# Designing a minibinder against a Vibrio YscB family chaperone

The target was a YscB family type III secretion system chaperone from Vibrio.

Target sequence: MLNDIMKSLASERGIRAFTPDEKGAFNIDVDLFSLEIKQRSSWIIWETTLPFTFAEDLDFQGEQMLKRCMQFSLKTLRDGLNTLTVNNDQSLVLQAKVGCEQLSYARFCALLSQHIDRCERYSALLTPEGFNHIERHTMWLP

Starting binder: NDDDEKKKQKKAIKYWLIILKLLRKLLYSDDKKEQKKYIQEIAKYLKKVFKNFGFDEDPEDIIDMIKSLV

Computed backbone of the complex, before any changes:
Amino acid sequence: MLNDIMKSLASERGIRAFTPDEKGAFNIDVDLFSLEIKQRSSWIIWETTLPFTFAEDLDFQGEQMLKRCMQFSLKTLRDGLNTLTVNNDQSLVLQAKVGCEQLSYARFCALLSQHIDRCERYSALLTPEGFNHIERHTMWLP
Amino acid sequence: NDDDEKKKQKKAIKYWLIILKLLRKLLYSDDKKEQKKYIQEIAKYLKKVFKNFGFDEDPEDIIDMIKSLV
Repeated sequence: MLNDIMKSLASERGIRAFTPDEKGAFNIDVDLFSLEIKQRSSWIIWETTLPFTFAEDLDFQGEQMLKRCMQFSLKTLRDGLNTLTVNNDQSLVLQAKVGCEQLSYARFCALLSQHIDRCERYSALLTPEGFNHIERHTMWLP
Repeated sequence: NDDDEKKKQKKAIKYWLIILKLLRKLLYSDDKKEQKKYIQEIAKYLKKVFKNFGFDEDPEDIIDMIKSLV
């Protein structure tokens, strides 16, 4: 059950409790990513909105970034429970879906780690070859 | 030539966006009839992506994987 998994996670993290929102979803932050975790019927679903939104004026370089994302998403569809989708705001979303009865706390932690690794991979693909984190930076200000 | 490749890339991105929208609908659907409809539509656009994009994967394998999501 999702509530028991979230209680165990809070305990491990030294948090008193995660409180679901008014829709029953849990919103947590892991590293630079936000997760919305909810139960829907017999499924546990979580998603992270990625830092990319489709726009009408997408230039050629933006299309090349999306081409790499598309290639990666199709090649890795077999490997995991993560599926790239797009929300109503036209932002890319990485989603995971697993059956409630198949989900132990240990499996949840493994799948959560995989989800975050995949979010990092997509964030890297959505920027020019790996320099965005180095280039955040105050050290390149004019 | 380069203009043709740019047009194919633009078409492939357009079809992929449609697939991403359909995948979201599929993953949130609890109705098996809706799921079959979304899978059929995804398969249609996936074949168009492969036609324009020249992807190495077999689209039937990808469609089978998508069926396993529900």

All structures and effects on binding described here were computed predictions, and none was measured in the laboratory.

## Mutant 1

With K10→R and L17→R in helix 1 and M65→N in helix 3, the binder outperformed the starting design in silico. R10 kept the salt bridge to target E63. R17 still lay against target F54 but gave up V86, while N65 retained target R78 and lost L77. Elsewhere, binder W16 gained a hydrogen bond to target S73, and binder A12 met target M70. The replaced residues themselves gained no partners, so the benefit may have come from how helix 1 settled. This mutant became the running best.

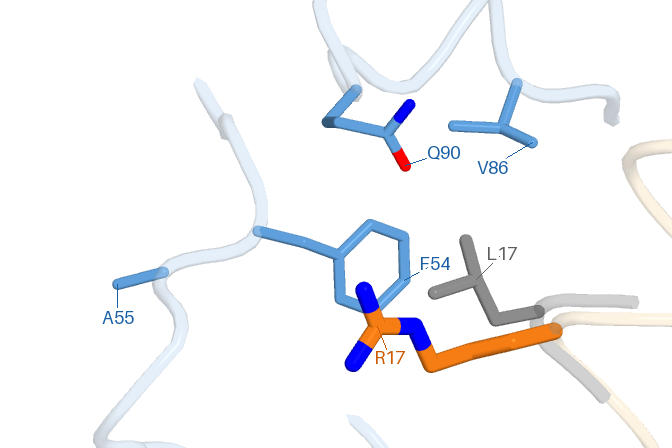
L17→R, with the old side chain in gray, the new one in orange, and target F54, A55, V86 and Q90 in blue. Throughout, dashed lines are the polar contacts of just the one model drawn; the description keeps to bonds found in a majority of the models.

## Mutant 2

K6→E and L27→F in helix 1, together with L69→N in helix 3, left predicted affinity essentially unchanged. F27 exchanged packing on target T83 for I45, A96 and K97, keeping Q95 and the backbone hydrogen bond to K97. E6 only grazed target F60, and N69 sat more loosely on target G80 than leucine had. Gains and losses may have cancelled, and the replacements were not kept.

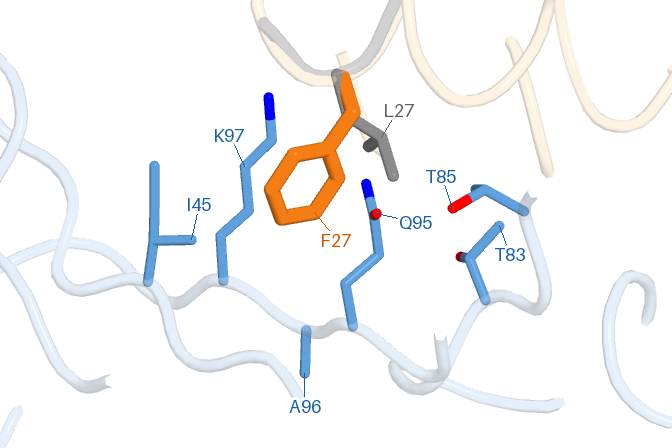
L27→F beside target I45, T83, Q95 and K97.

## Mutant 3

Combining Q9→L in helix 1, F53→I in helix 2 and F55→Q in the following loop was computed to be favorable. L9 packed against target E63 as well as K67, plausibly using the nonpolar stems of these charged side chains. Both phenylalanines had rested on target M70 and Q71, whereas their successors hardly reached the target. Binder D61 gained a salt bridge to target R78, and binder Y28 recovered a hydrogen bond to target K38. Removing the rings may have let other regions seat better, though no replacement was tested alone. All three were carried into the new running best.

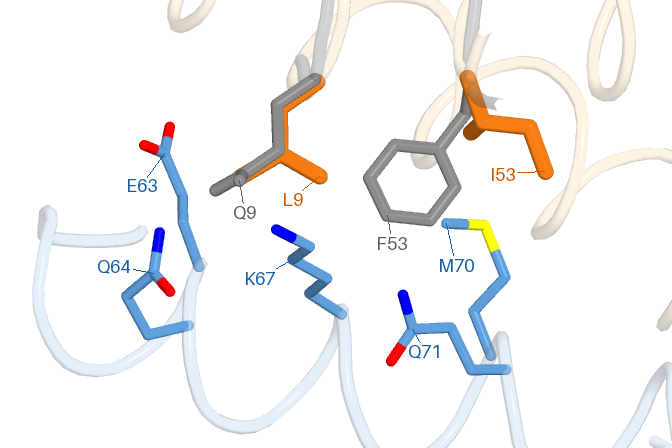
Q9→L and F53→I near target E63, K67, M70 and Q71.

## Mutant 4

After W16→I and R24→H in helix 1 and D30→W in the adjoining loop, the modelled interface deteriorated sharply. I16 kept target L66 and M70 but lost C69, L84 and the hydrogen bond to S73, which an aliphatic side chain cannot make. H24 lacked arginine's salt bridge to target E47 and hydrogen bond to Q95. W30 rested on target R40 and S41 in place of a salt bridge to R40. Any of these losses could have contributed.

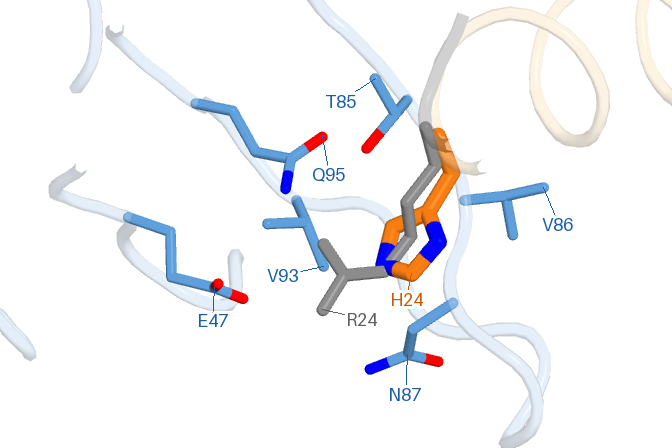
R24→H with target E47, T85, N87 and Q95.

## Mutant 5

The helix 1 replacements L9→Q, R10→H and L23→K gave lower predicted affinity. Q9 traded packing on target E63 for a hydrogen bond to Q64. H10 lost target F60 and held E63 by a hydrogen bond instead of a salt bridge. K23 hydrogen-bonded to target T83 and the L84 backbone, where leucine had packed against L77 and T83. The new polar contacts apparently did not repay what was lost.

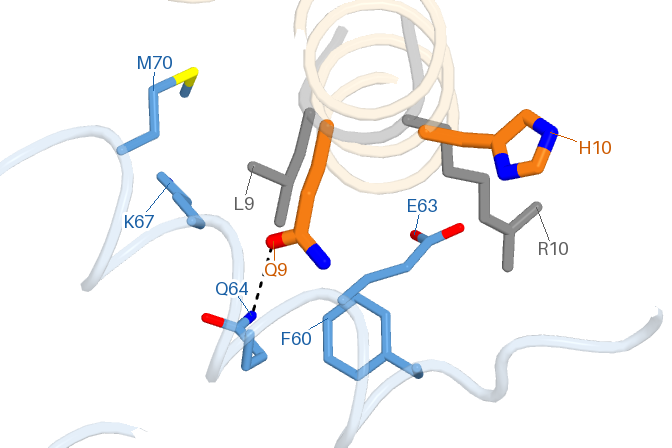
L9→Q and R10→H facing target F60, E63, Q64 and K67.

## Mutant 6

Carrying R24→Y in helix 1, D56→E in a loop and I62→V in helix 3, this mutant underperformed the running best in silico. Y24 spread over target T85, V86, N87 and Q95, but without the E47 salt bridge or Q95 hydrogen bond. Binder position 56 had no lasting contact in either form, and V62 kept target L77 and R78. Losing the arginine was the likeliest cause, although helix 3 also shed contacts with the target loop from D79 to L81.

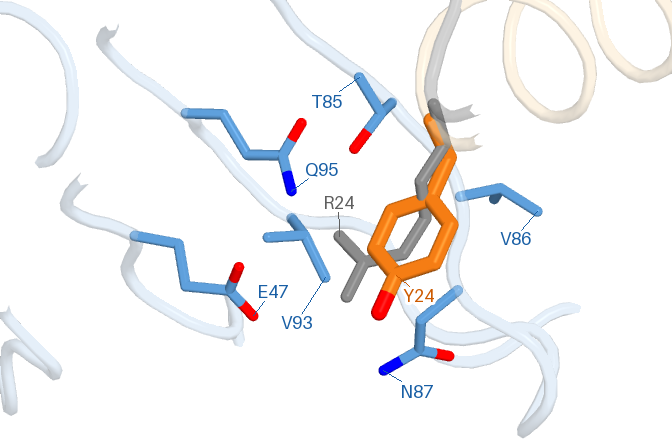
R24→Y among target E47, T85, V86, N87 and Q95.

## Mutant 7

L9→W, W16→D and L20→T, all in helix 1, were computed to be strongly unfavorable. Of the target residues that had surrounded W16, D16 reached only M70. T20 kept target T85 but lost L84 and V86, and W9 moved from target E63 toward M70 and Q71. Placing a carboxylate and a small polar side chain against a mostly hydrophobic surface probably cost packing and added a desolvation penalty.

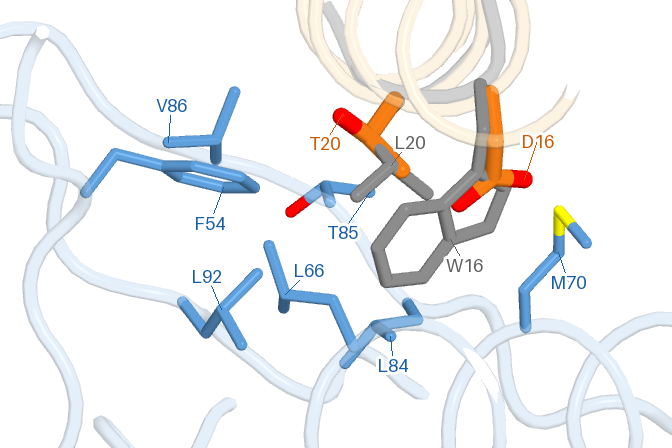
W16→D and L20→T against target L66, M70, L84, T85 and V86.

## Mutant 8

For R24→Y, Q55→L and N65→D, predicted affinity was lower. Tyrosine again gave up the salt bridge to target E47, while L55 in the binder loop found target Q71. D65 hydrogen-bonded to the backbone of target R78 instead of L77 and G80, and binder D61 and I62 lost their packing on R78. Both the missing charge at position 24 and the disturbed helix 3 contacts may have mattered.

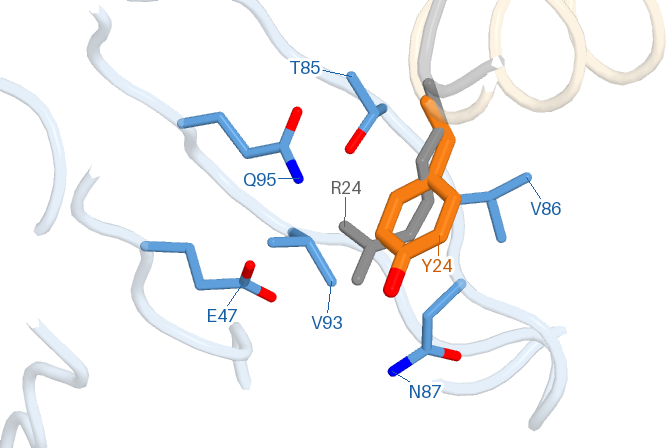
R24→Y next to target E47, T85 and Q95.

## Mutant 9

When helix 1 received K6→E, A12→R and L20→F, the modelled interface deteriorated. F20 kept leucine's partners and added target F54, L66, M70 and L92, but the binder shifted. R12 formed a salt bridge to target E63 in place of alanine's contact with M70, binder R10 lost its own bridge to E63, and E6 made no lasting contact. The extra bulk may have displaced the helix, offsetting the ring's wider reach.

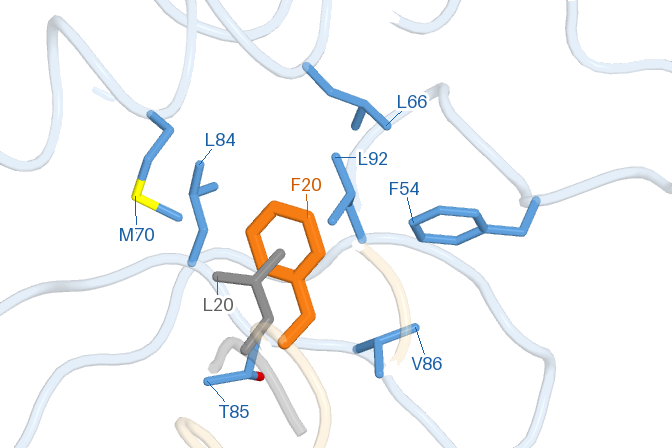
L20→F amid target F54, L66, M70, L84 and L92.

## Mutant 10

L20→A, R24→Y and I66→V together underperformed in silico. A20 no longer reached target L84, though its backbone hydrogen-bonded to that of V86. Y24 again lacked the polar links to target E47 and Q95. V66 in helix 3 still touched target L77, which made the two helix 1 replacements the more likely causes.

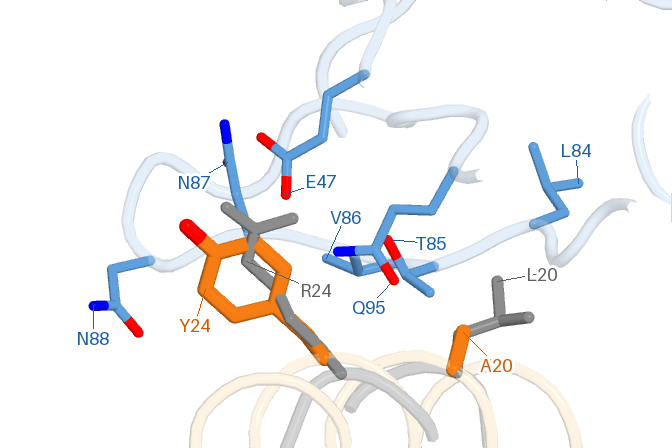
R24→Y and L20→A along target E47, L84, T85, V86 and N87.

## Mutant 11

The set of L9→F, D30→A and, in helix 2, L46→R was computed to be unfavorable. F9 touched target E63 and K67 just as leucine had, and R46 gained packing and a hydrogen bond with target L74. A30 lost the salt bridge to target R40, and binder Y28 also let go of R40, suggesting that the aspartate helped secure this end of helix 1.

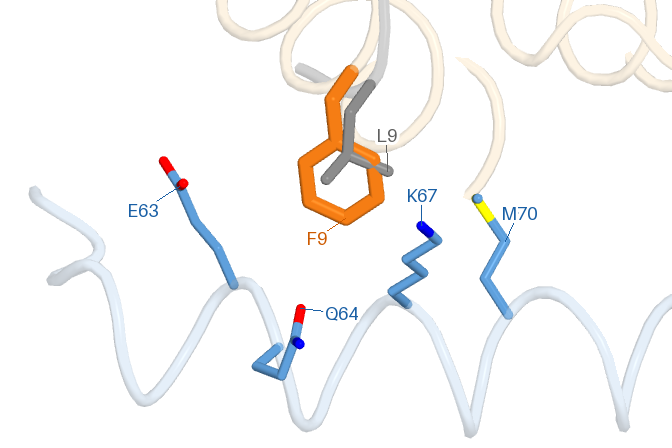
L9→F close to target E63, Q64, K67 and M70.

## Mutant 12

With R10→N, L23→A and N65→K, predicted affinity was much lower. The short, neutral N10 lost target F60 and the E63 salt bridge. A23 only brushed the target strand around T83 and no longer reached L77. K65 lacked asparagine's hydrogen bonds to the target backbone at L77 and G80. Loosening three separate regions at once may explain the size of the drop.

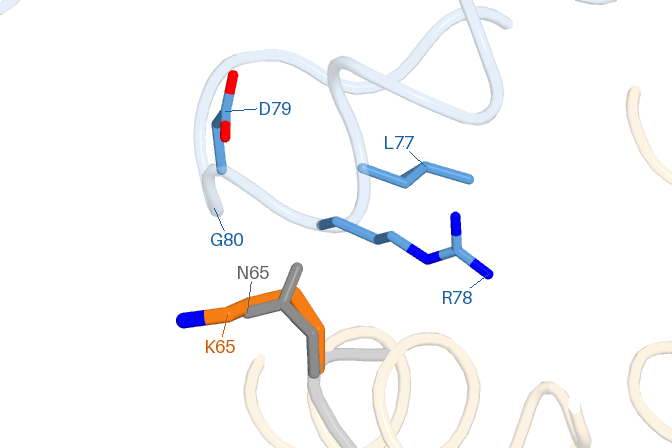
N65→K at target L77, R78, D79 and G80.

## Mutant 13

R24→K, Y28→Q and I62→V produced a mutant that underperformed in silico. K24 preserved the salt bridge to target E47 but hydrogen-bonded to N87 instead of Q95. Near the end of helix 1, Y28 had hydrogen-bonded to target K38 and E47 and packed against K38, R40 and I45, whereas Q28 merely skimmed R40. V62 kept its partners, so the missing tyrosine was the leading suspect.

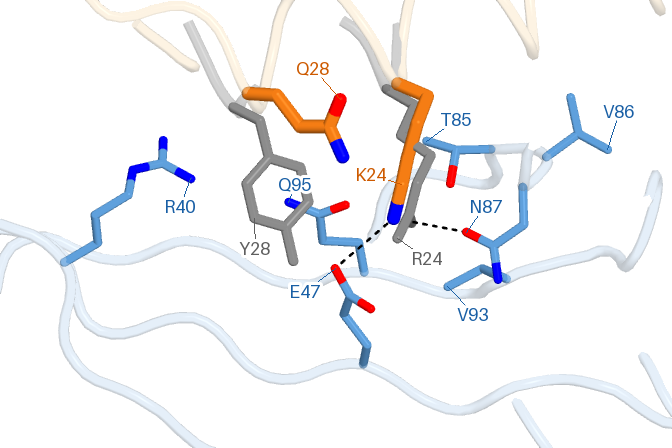
R24→K and Y28→Q with target R40, E47, N87 and Q95.

## Mutant 14

On introducing R24→Y, D30→Y and I66→W, the modelled interface deteriorated greatly. The tyrosines removed the salt bridges to target E47 and R40, and W66 found no partner beyond target L77. The binder shifted, losing the backbone hydrogen bonds from its L27 and Y28 to target K97 and R40. The two charge pairs may have helped hold it in register, though the bulk of W66 could also have moved it.

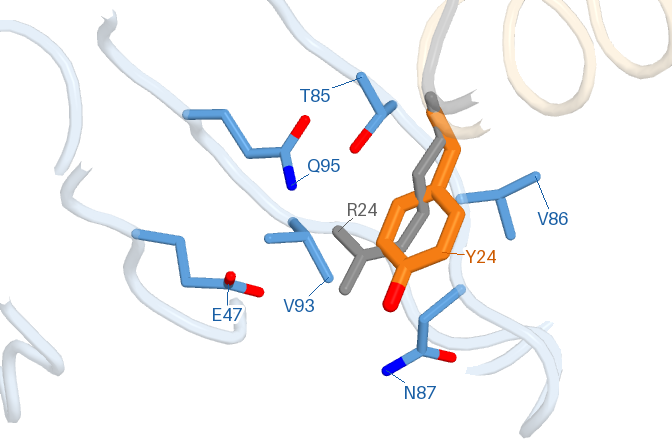
R24→Y opposite target E47, T85, V86 and Q95.

## Mutant 15

The replacements R10→K, R17→K and I62→V were computed to be unfavorable. K10 kept the salt bridge to target E63 but lost F60. K17 stayed on target F54 and added a hydrogen bond to Q90. V62 lost target R78, and binder N65 slipped from target D79 and G80. Every charge was conserved, so side-chain shape and reach probably counted too.

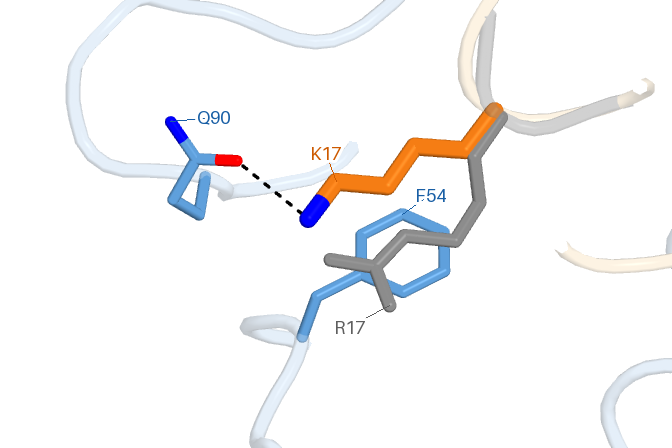
R17→K beside target F54 and Q90.

## Mutant 16

With W16→L, R17→V and R24→S in helix 1, the binder underperformed by a wide margin in silico. It could not be placed reliably on the target, so no new contacts were available to explain the result. The larger side chains it gave up had engaged the target's M70 patch, F54 and E47, respectively.

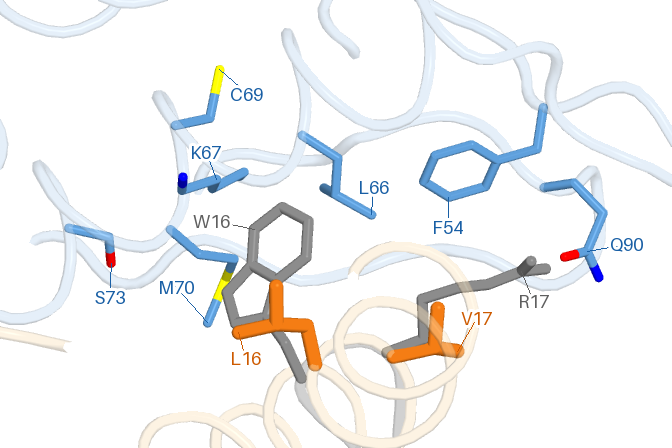
W16→L and R17→V shown with target F54, L66, C69, M70 and S73.

## The best design

Mutant 3 was the best overall, with far higher predicted affinity than the start. It carried Q9→L, K10→R, L17→R, F53→I, F55→Q and M65→N.

Final binder: NDDDEKKKLRKAIKYWRIILKLLRKLLYSDDKKEQKKYIQEIAKYLKKVFKNIGQDEDPEDIIDNIKSLV

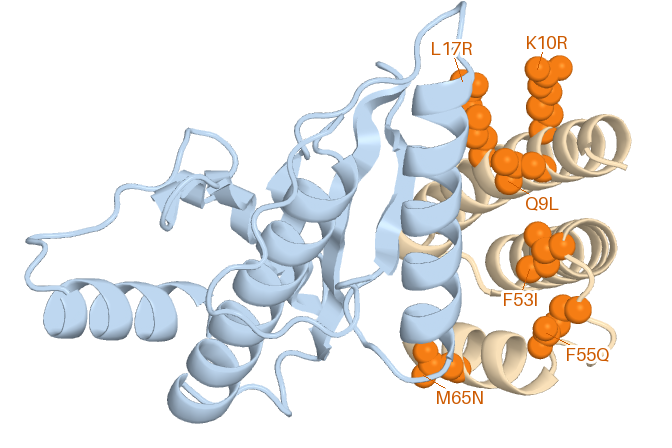
The final complex, with the target in pale blue, the binder in pale orange and side chains that differ from the start as orange spheres.

## What the predictions favored

Replacements always came in groups, so preferences at single positions are inferences. Binder helix 1 carried most of the interface. The predictions favored tryptophan at 16, covering target L66, C69, M70 and L84 while hydrogen-bonding to S73, and medium-sized aliphatic side chains, here leucines, at binder positions 9, 20 and 23.

Around this core, they favored binder R10 against target E63 and F60, R24 against target E47 and Q95, Y28 against target K38, R40 and E47, and D30 against target R40. In binder helix 3, D61, I62 and N65 held the target segment from L77 to G80 through charge, packing and hydrogen bonds. Binder position 17 accepted arginine, 27 appeared to tolerate phenylalanine, and the rings at 53 and 55 were dispensable.

The predictions disfavored mutants that shrank the binder's core or made it polar, added aromatic bulk at 9 or 20, or replaced R24, Y28 or D30. Wider packing did not rescue mutants that lost the surrounding salt bridges.